Interviewer: A tryptophan sits just ahead of the paired cysteines in our target, a thiol:disulfide interchange protein from Pedobacter, and the binder is an antibody Fv.

The target sequence is MHAKTSGIRFIANMLPVAIKQAKASKKYIFVDAYADWCGPCKLLKSSTFADLQVSTFFNSHFVNVAIDMEKGGGIALAEDWDIQAYPTLLILDSTGKVVFRSVGFLRPKELLEFGRQGLNR

The starting design is VH: EVQLQQSGPELVKPGASVKISCKASGYTFTKFDMNWMKQSPEKSLEWIGEINPDSGKTTDNQKFKAKATLTVDKSSSTAYMQLKSLTSEDSAVYYCARLDLAYWGQGTSVTVSS VL: DIVLTQSPASLAVSLGQRATISCRASESFVGKDADWVQWYQQKPGQPPKVLIYAVSKLESGVPARFSGSGSGTDFSLNIHPVEEDDIAMYFCQQWYKYTLTFGGGTKLEIK

Predicted structure:
């Protein structure tokens, strides 16, 4: 009964799970491509991803997944997506194809605009 | 309003230890890592380390690993830094600062004299 | 380890003119970390105050006469026009993997 979901709800590292859910719900996928040492990535988690308007919008419109690009399956994904810097924010269609990306930290208004633009792809 | 309130100045003898506190208010303490910085008299800034207040996990500057220990008390929203085996080279102003480095404590002066 | 070299160490500028402070990183971490340089103002007896984050983004409440630019290893802070209130120390700072580093500082004075 404890509501602890102030913030974007992320699937951790499991892109195949995110794709399966996105296909079932006909939603786009939002990807937080990060590394655990990345300060701006930690700041996104603490600030932008916790914003109420951001979390409401992303939780309703996307399947959200956060992937450590330097661990496990994230290593191969970093190569496949040509990740050049952290954070990289991606929007995938329900088949897992990248349709939109942004490199670097975004504040809540910027991330909302990114998400809105991604839905038009 | 985000505030970081540090404990008061310390005057100590060589070889002693001090524990500096940094009490956070105006935000959810466990959501932001806490950083510690040293500013020596010539005004250079050095990063000591950071602590994740939710897990207690630290990332330390190797230079300070033997000198400084970072801890938190979640129940009081307070971060601590203990400095041990003090020498005159440890005389400085020490700051806590939130992860985004936009909110800093007021500083704690530590003076080590014989 | 990254070394941030600020220049000049001291700068005297007439009111209304432009001050430019340089920050050079000893190496670039291109492809692993989006460029992140912060600029701080510090007045005597006070903690540093952030002016610019993420190279060029203005912190809330900071006057538009402050601006940041750069990429790779070369970054700068510009103040135009310089006002009396701008007398302070200025620092750059960068995240590099698990570490934070600060530049040595630049003292700005009005001549």
């Amino acid at each position: 009964m404890h509501a602890k979901t102030s913030g974007i709800r992320f699937i951790a590292n499991m892109l195949p799970v995110a794709i399966k859910q996105a296909k079932a719900s006909k939603k786009y996928i939002f990807v937080d491509a990060y590394a655990d040492w990345c300060g701006p990535c930690k700041l996104l988690k603490s600030s932008t991803f916790a914003d109420l308007q951001v979390s409401t919008f992303f939780n309703s419109h996307f399947v959200n997944v956060a992937i450590d690009m330097e661990k496990g399956g994230g290593i191969a994904l970093a190569e496949d997506w040509d990740i050049q810097a952290y954070p990289t924010l991606l929007i995938l269609d329900s088949t897992g194809k990248v349709v939109f990306r942004s490199v670097g930290f975004l504040r809540p208004k910027e991330l909302l605009e990114f998400g809105r633009q991604g839905l038009n792809r | 309003e985000v505030q970081l309130q540090q404990s008061g100045p310390e005057l100590v003898k060589p070889g002693a230890s001090v524990k500096i506190s940094c009490k956070a208010s105006g935000y959810t303490f466990t959501k932001f890592d806490m950083n510690w910085m040293k500013q020596s008299p010539e005004k250079s800034l050095e990063w000591i380390g950071e602590i994740n207040p939710d897990s207690g996990k630290t990332t330390d500057n190797q230079k300070f690993k033997a000198k400084a220990t970072l801890t938190v008390d979640k129940s009081s929203s307070t971060a601590y830094m203990q400095l041990k085996s003090l020498t005159s080279e440890d005389s400085a102003v020490y700051y806590c600062a939130r992860l985004d480095l936009a909110y800093w404590g007021q500083g704690t002066s530590v003076t080590v004299s014989s | 380890d990254i070394v941030l070299t600020q220049s000049p160490a001291s700068l005297a500028v007439s009111l209304g003119q432009r001050a430019t402070i340089s920050c050079r990183a000893s190496e670039s971490f291109v492809g692993k970390d989006a460029d992140w340089v912060q600029w701080y103002q510090q007045k005597p007896g006070q903690p540093p105050k952030v002016l610019i984050y993420a190279v060029s983004k203005l912190e809330s409440g900071v006057p538009a006469r402050f601006s940041g630019s750069g990429s790779g290893t070369d970054f700068s802070l510009n103040i135009h026009p310089v006002e009396e209130d701008d007398i302070a120390m200025y620092f750059c700072q960068q995240w590099y993997k698990y570490t934070l580093t600060f530049g040595g500082g630049t003292k700005l004075e009005i001549k």

How does the antibody meet that tryptophan?

Designer: Every structure and binding outcome here is a computed prediction, not a measurement. Numbering runs sequentially along each chain; antibody residues carry HC or LC, for heavy or light chain, and bare ones are the target's. The light chain surrounds the tryptophan, W37, and reaches the loops around Y86 and R107. The heavy chain covers the helix bearing K42, L43, S46 and S47.

Interviewer: Does HC F32P with LC K32N and Y53R compromise binding?

Designer: Yes, severely, in the prediction. HC F32 originally lies against the helix, LC K32 makes backbone bonds with Q84 and Y86, and LC Y53 touches F105 and R107. Losing both rings may hurt, but the mutant has no reliable pose to inspect.

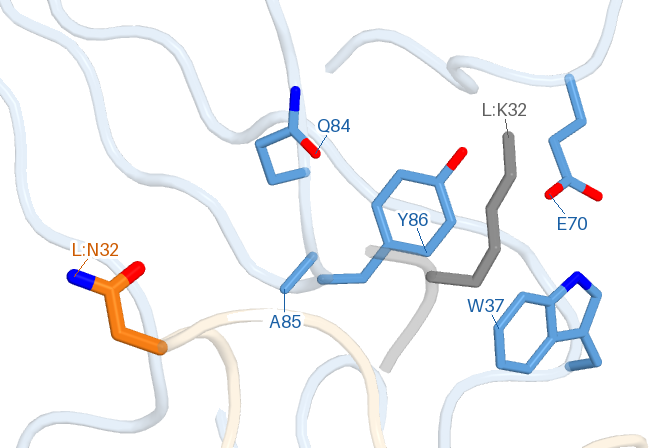
LC K32N, overlaid on the earlier pose near Q84 and Y86, with the old side chain gray, the new orange and target residues blue. In every panel, a dashed line is a polar contact in that particular model; the text goes by what most predictions agree on, which may be fewer bonds.

Interviewer: With HC F32Y and D33E, would the antibody hold on more firmly?

Designer: No, less firmly, the model says. These CDR-H1 mutations add a hydroxyl near L43 and lengthen the acid paired with K42. The fit may be tight, though the pose is too uncertain to tell.

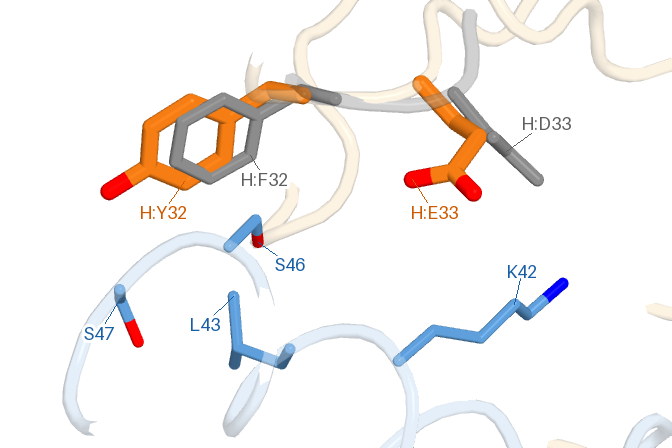
HC F32Y and D33E with target K42, L43, S46 and S47.

Interviewer: In what direction do HC F32W, LC L58A and LC E59R move binding?

Designer: Downward, as predicted, with no dependable pose. LC L58 only grazes R107, but framework residue LC E59 forms a salt bridge with it, which arginine could turn into repulsion. Tryptophan might also crowd the helix.

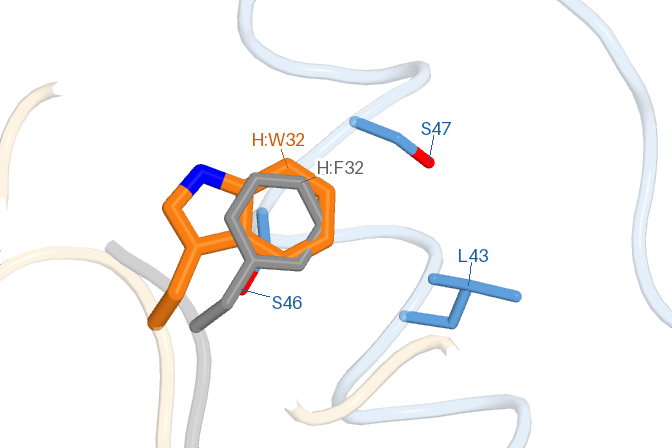
HC F32W beside target L43, S46 and S47.

Interviewer: Do LC A34L and E59W compromise binding?

Designer: No, predicted binding roughly matches the start. In CDR-L1, leucine trades a backbone bond to Y86 for packing on A85, V103 and G104, while tryptophan gives up the R107 salt bridge. Gains and losses may cancel, and neither mutation is kept.

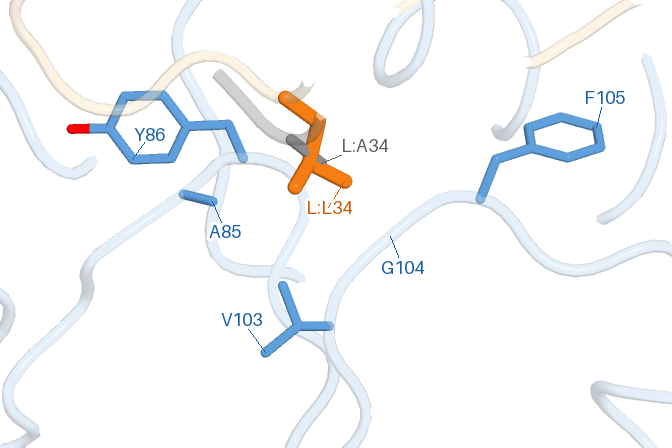
LC A34L among target A85, Y86, V103 and G104.

Interviewer: Would HC F32L with LC V30A and Y53N give a firmer hold?

Designer: No, a far weaker one is predicted. LC V30 has no lasting contact to lose, so I suspect the missing rings at the helix and F105, although no trustworthy pose confirms that.

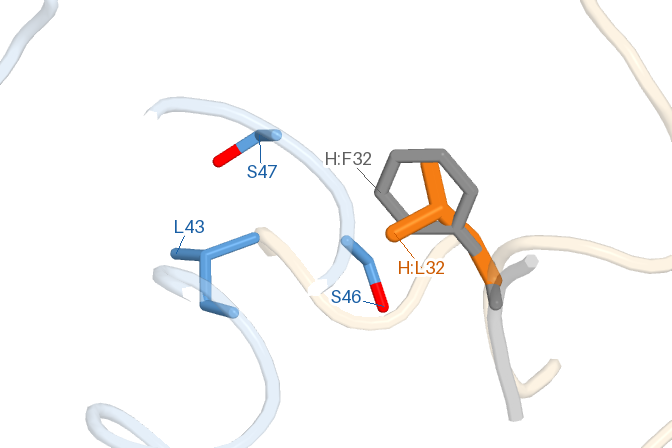
HC F32L beside target L43, S46 and S47.

Interviewer: Which way do HC D33K and LC A34P take binding?

Designer: Sharply downward in the model, leaving the pose unresolved. Lysine puts a positive charge where aspartate pairs with K42, and proline lacks the amide hydrogen that alanine may use to bond with Y86. Either could be responsible.

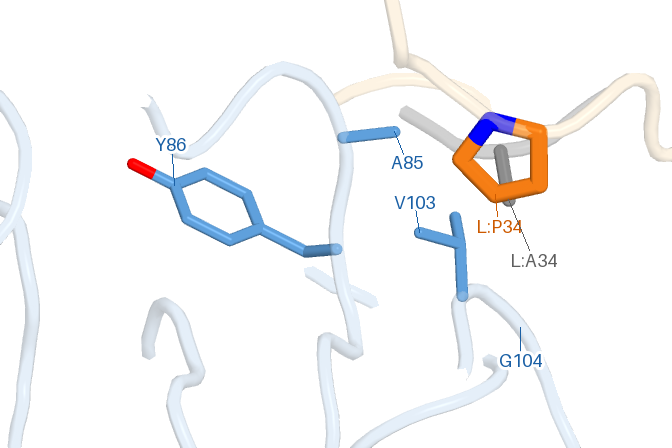
LC A34P, overlaid on the earlier pose near target A85 and Y86.

Interviewer: Do LC D33W, Y53E and L58E compromise binding?

Designer: Yes, the predicted loss is large, and no convincing pose emerges. A small residue against W37 becomes bulky, and CDR-L2 loses its ring on F105. Extra acids near R107 apparently cannot compensate.

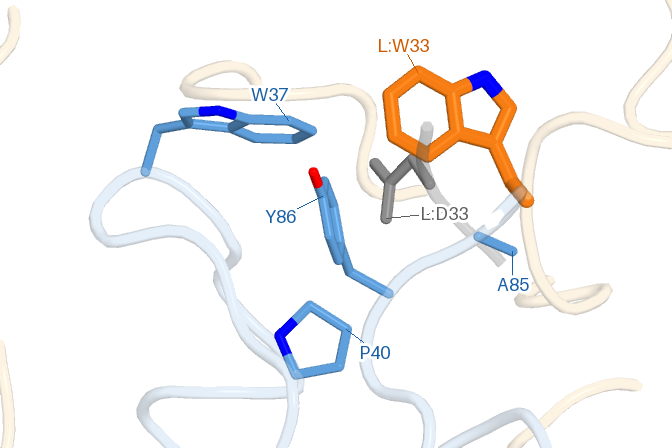
LC D33W with target W37, P40 and Y86.

Interviewer: Would LC K32R and D35Y make the hold firmer?

Designer: Yes, firmer by prediction, making this the best design so far. Where lysine bonds only through its backbone, arginine packs along I83, Q84 and Y86 and hydrogen-bonds to Y86 and the I83 backbone. Its broad guanidinium group plausibly suits that loop. LC D33 leaves W37 and takes over LC A34's backbone bond to Y86. LC Y35 has no stable contact, but may share the credit.

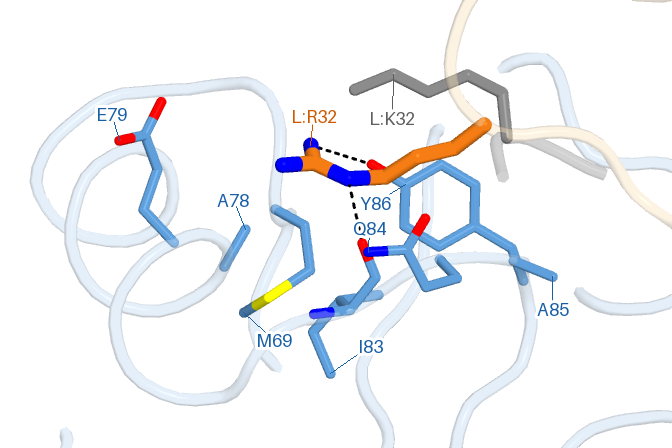
LC K32R with target I83, Q84 and Y86.

Interviewer: From there, where do LC R32H and W95Q move binding?

Designer: Downward, the model says. Histidine merely brushes the loop that arginine grips. In CDR-L3, glutamine swaps packing on G39 and P40 for hydrogen bonds to the W37 and G39 backbone, which seemingly cannot cover the losses.

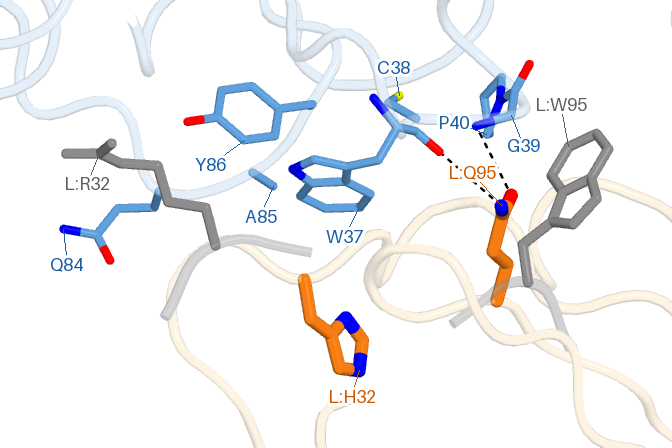
LC R32H and W95Q with target W37, G39, P40 and Y86.

Interviewer: Do LC R32K and Y35N compromise binding?

Designer: Yes, predicted binding falls. Lysine keeps the charge but hardly reaches the loop, asparagine just skims V103, and LC D33 loses its bond to Y86. That suggests charge alone cannot replace arginine, though the tyrosine goes too.

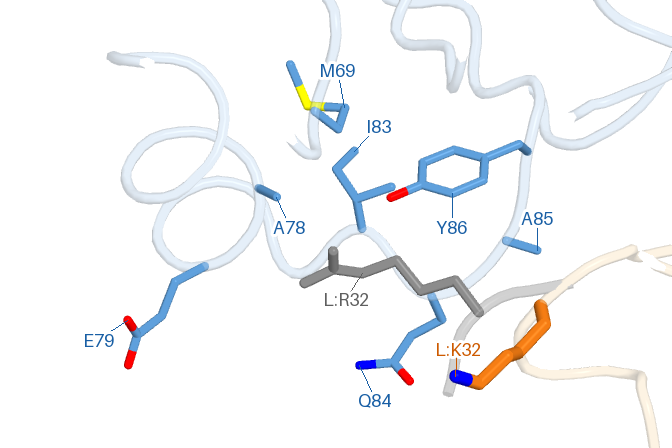
LC R32K with target I83, Q84 and Y86.

Interviewer: Would HC D33Y, HC L99Q and LC E59D hold the target more firmly?

Designer: Yes, the prediction improves, and all three enter the best design so far. In CDR-H3, glutamine keeps leucine's contact with L43 and adds a hydrogen bond to S46, suiting a partly polar helix face. LC D59 restores the R107 salt bridge, which has lapsed in its parent. Tyrosine surrenders a salt bridge and only grazes K42, so that bridge looks dispensable.

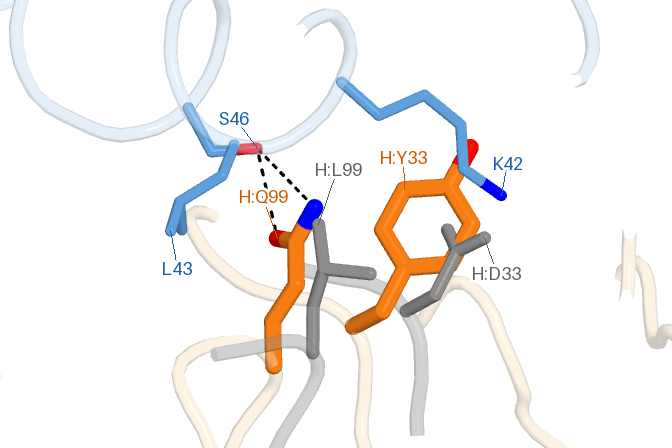
HC L99Q and D33Y with target K42, L43 and S46.

Interviewer: In what direction do LC D33E and Y53F move binding?

Designer: Neither; it stays about level in the model, so they are dropped. Glutamate keeps the backbone bond to Y86 but not Q84. Phenylalanine loses the hydrogen bond to R107 yet packs on it and F105, hinting that the ring matters more than the hydroxyl.

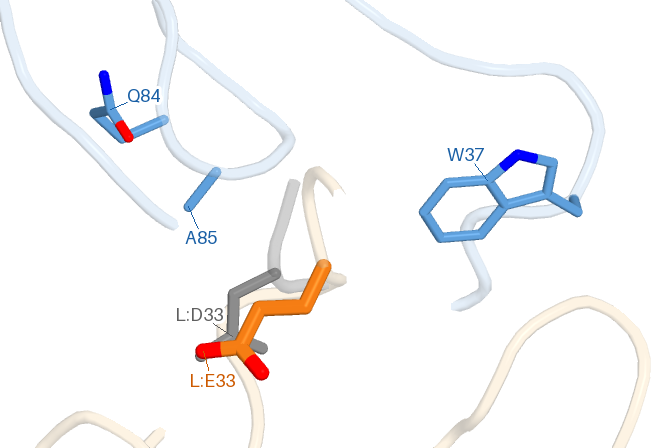
LC D33E near target W37, Q84 and A85.

Interviewer: Do HC K31S and LC Y98F compromise binding?

Designer: No, they bring a predicted improvement and join the best design so far. Serine grazes S46 as lysine does, and phenylalanine packs on W37 like tyrosine, so these contacts don't explain the gain. Elsewhere, LC Y35 gains a backbone bond with Y86 and LC Y53 switches its hydrogen bond from R107 to E110, while bonds from LC R32 to Y86 and LC K57 to F105 disappear.

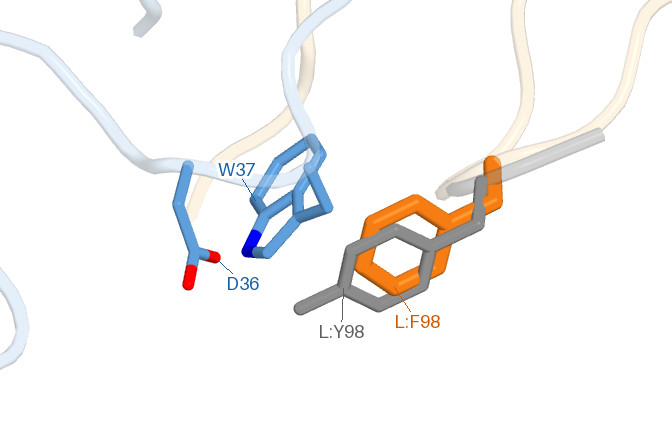
LC Y98F beside target D36 and W37.

Interviewer: Would HC S31Y, HC Y33G and LC Y35L tighten the hold?

Designer: No, the predicted hold is much looser. HC Y31 reaches K4, outside the main site. Glycine removes a ring that now rests on K42, and HC E50 loses its salt bridge there. LC Y35 covers A85, V103 and G104 and bonds with Y86, whereas leucine retains only A85. Both patches probably suffer.

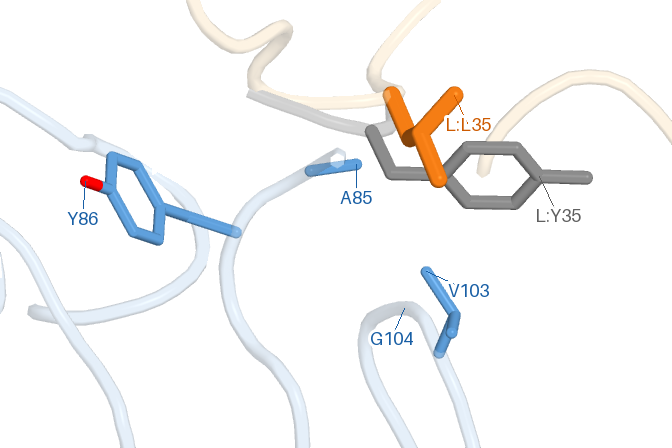
LC Y35L with target A85, Y86, V103 and G104.

Interviewer: Which way do HC L101F and LC D33S take binding?

Designer: Downward, by prediction. Neither residue at HC 101 steadily touches the target, and serine keeps the Y86 backbone bond while adding one to Q84. The contacts leave this loss unexplained.

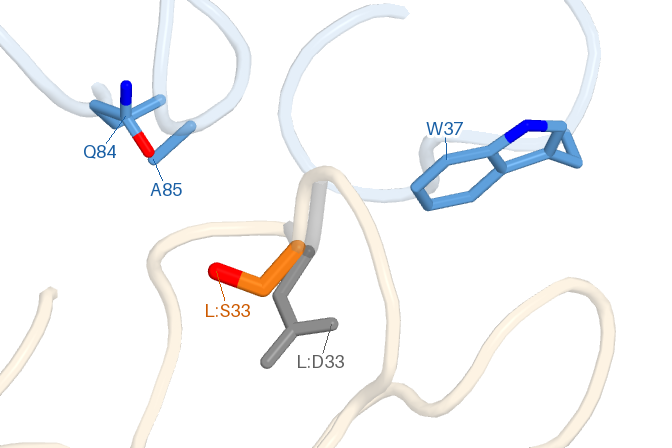
LC D33S near target W37, Q84 and A85.

Interviewer: Which design is best overall?

Designer: The one carrying HC K31S, D33Y and L99Q with LC K32R, D35Y, E59D and Y98F. It is predicted to bind far better than the start, with moderate confidence in the interface.

Its sequence is VH: EVQLQQSGPELVKPGASVKISCKASGYTFTSFYMNWMKQSPEKSLEWIGEINPDSGKTTDNQKFKAKATLTVDKSSSTAYMQLKSLTSEDSAVYYCARQDLAYWGQGTSVTVSS VL: DIVLTQSPASLAVSLGQRATISCRASESFVGRDAYWVQWYQQKPGQPPKVLIYAVSKLDSGVPARFSGSGSGTDFSLNIHPVEEDDIAMYFCQQWYKFTLTFGGGTKLEIK

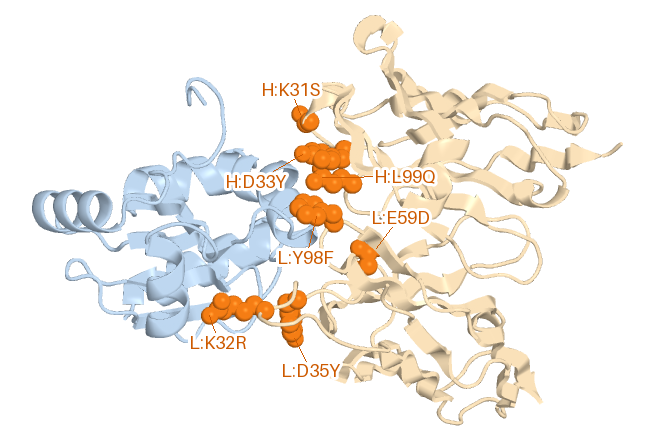
The final complex, target pale blue and antibody pale orange, with side chains that differ from the start as orange spheres.

Interviewer: So what does this target want from a binder?

Designer: The predictions favor aromatic cover around W37 and P40, from LC F29, F98, W36 and W95. Along the I83 to Y86 loop, they favor arginine at LC 32, backbone pairing through LC 33 and 35, and a tyrosine at 35 reaching V103. On the helix, they favor HC F32, glutamine at HC 99 for S46, and HC Y33 and E50 around K42. The far loop and adjoining helix suit a ring at LC 53 against F105, an acid at LC 59 for R107, and LC K57 for E110.

They disfavor mutants that replace HC F32, remove the LC 53 ring, put proline at LC 34, or face K42 or R107 with positive charge. Those mutations all come in combinations, so each warning remains an inference.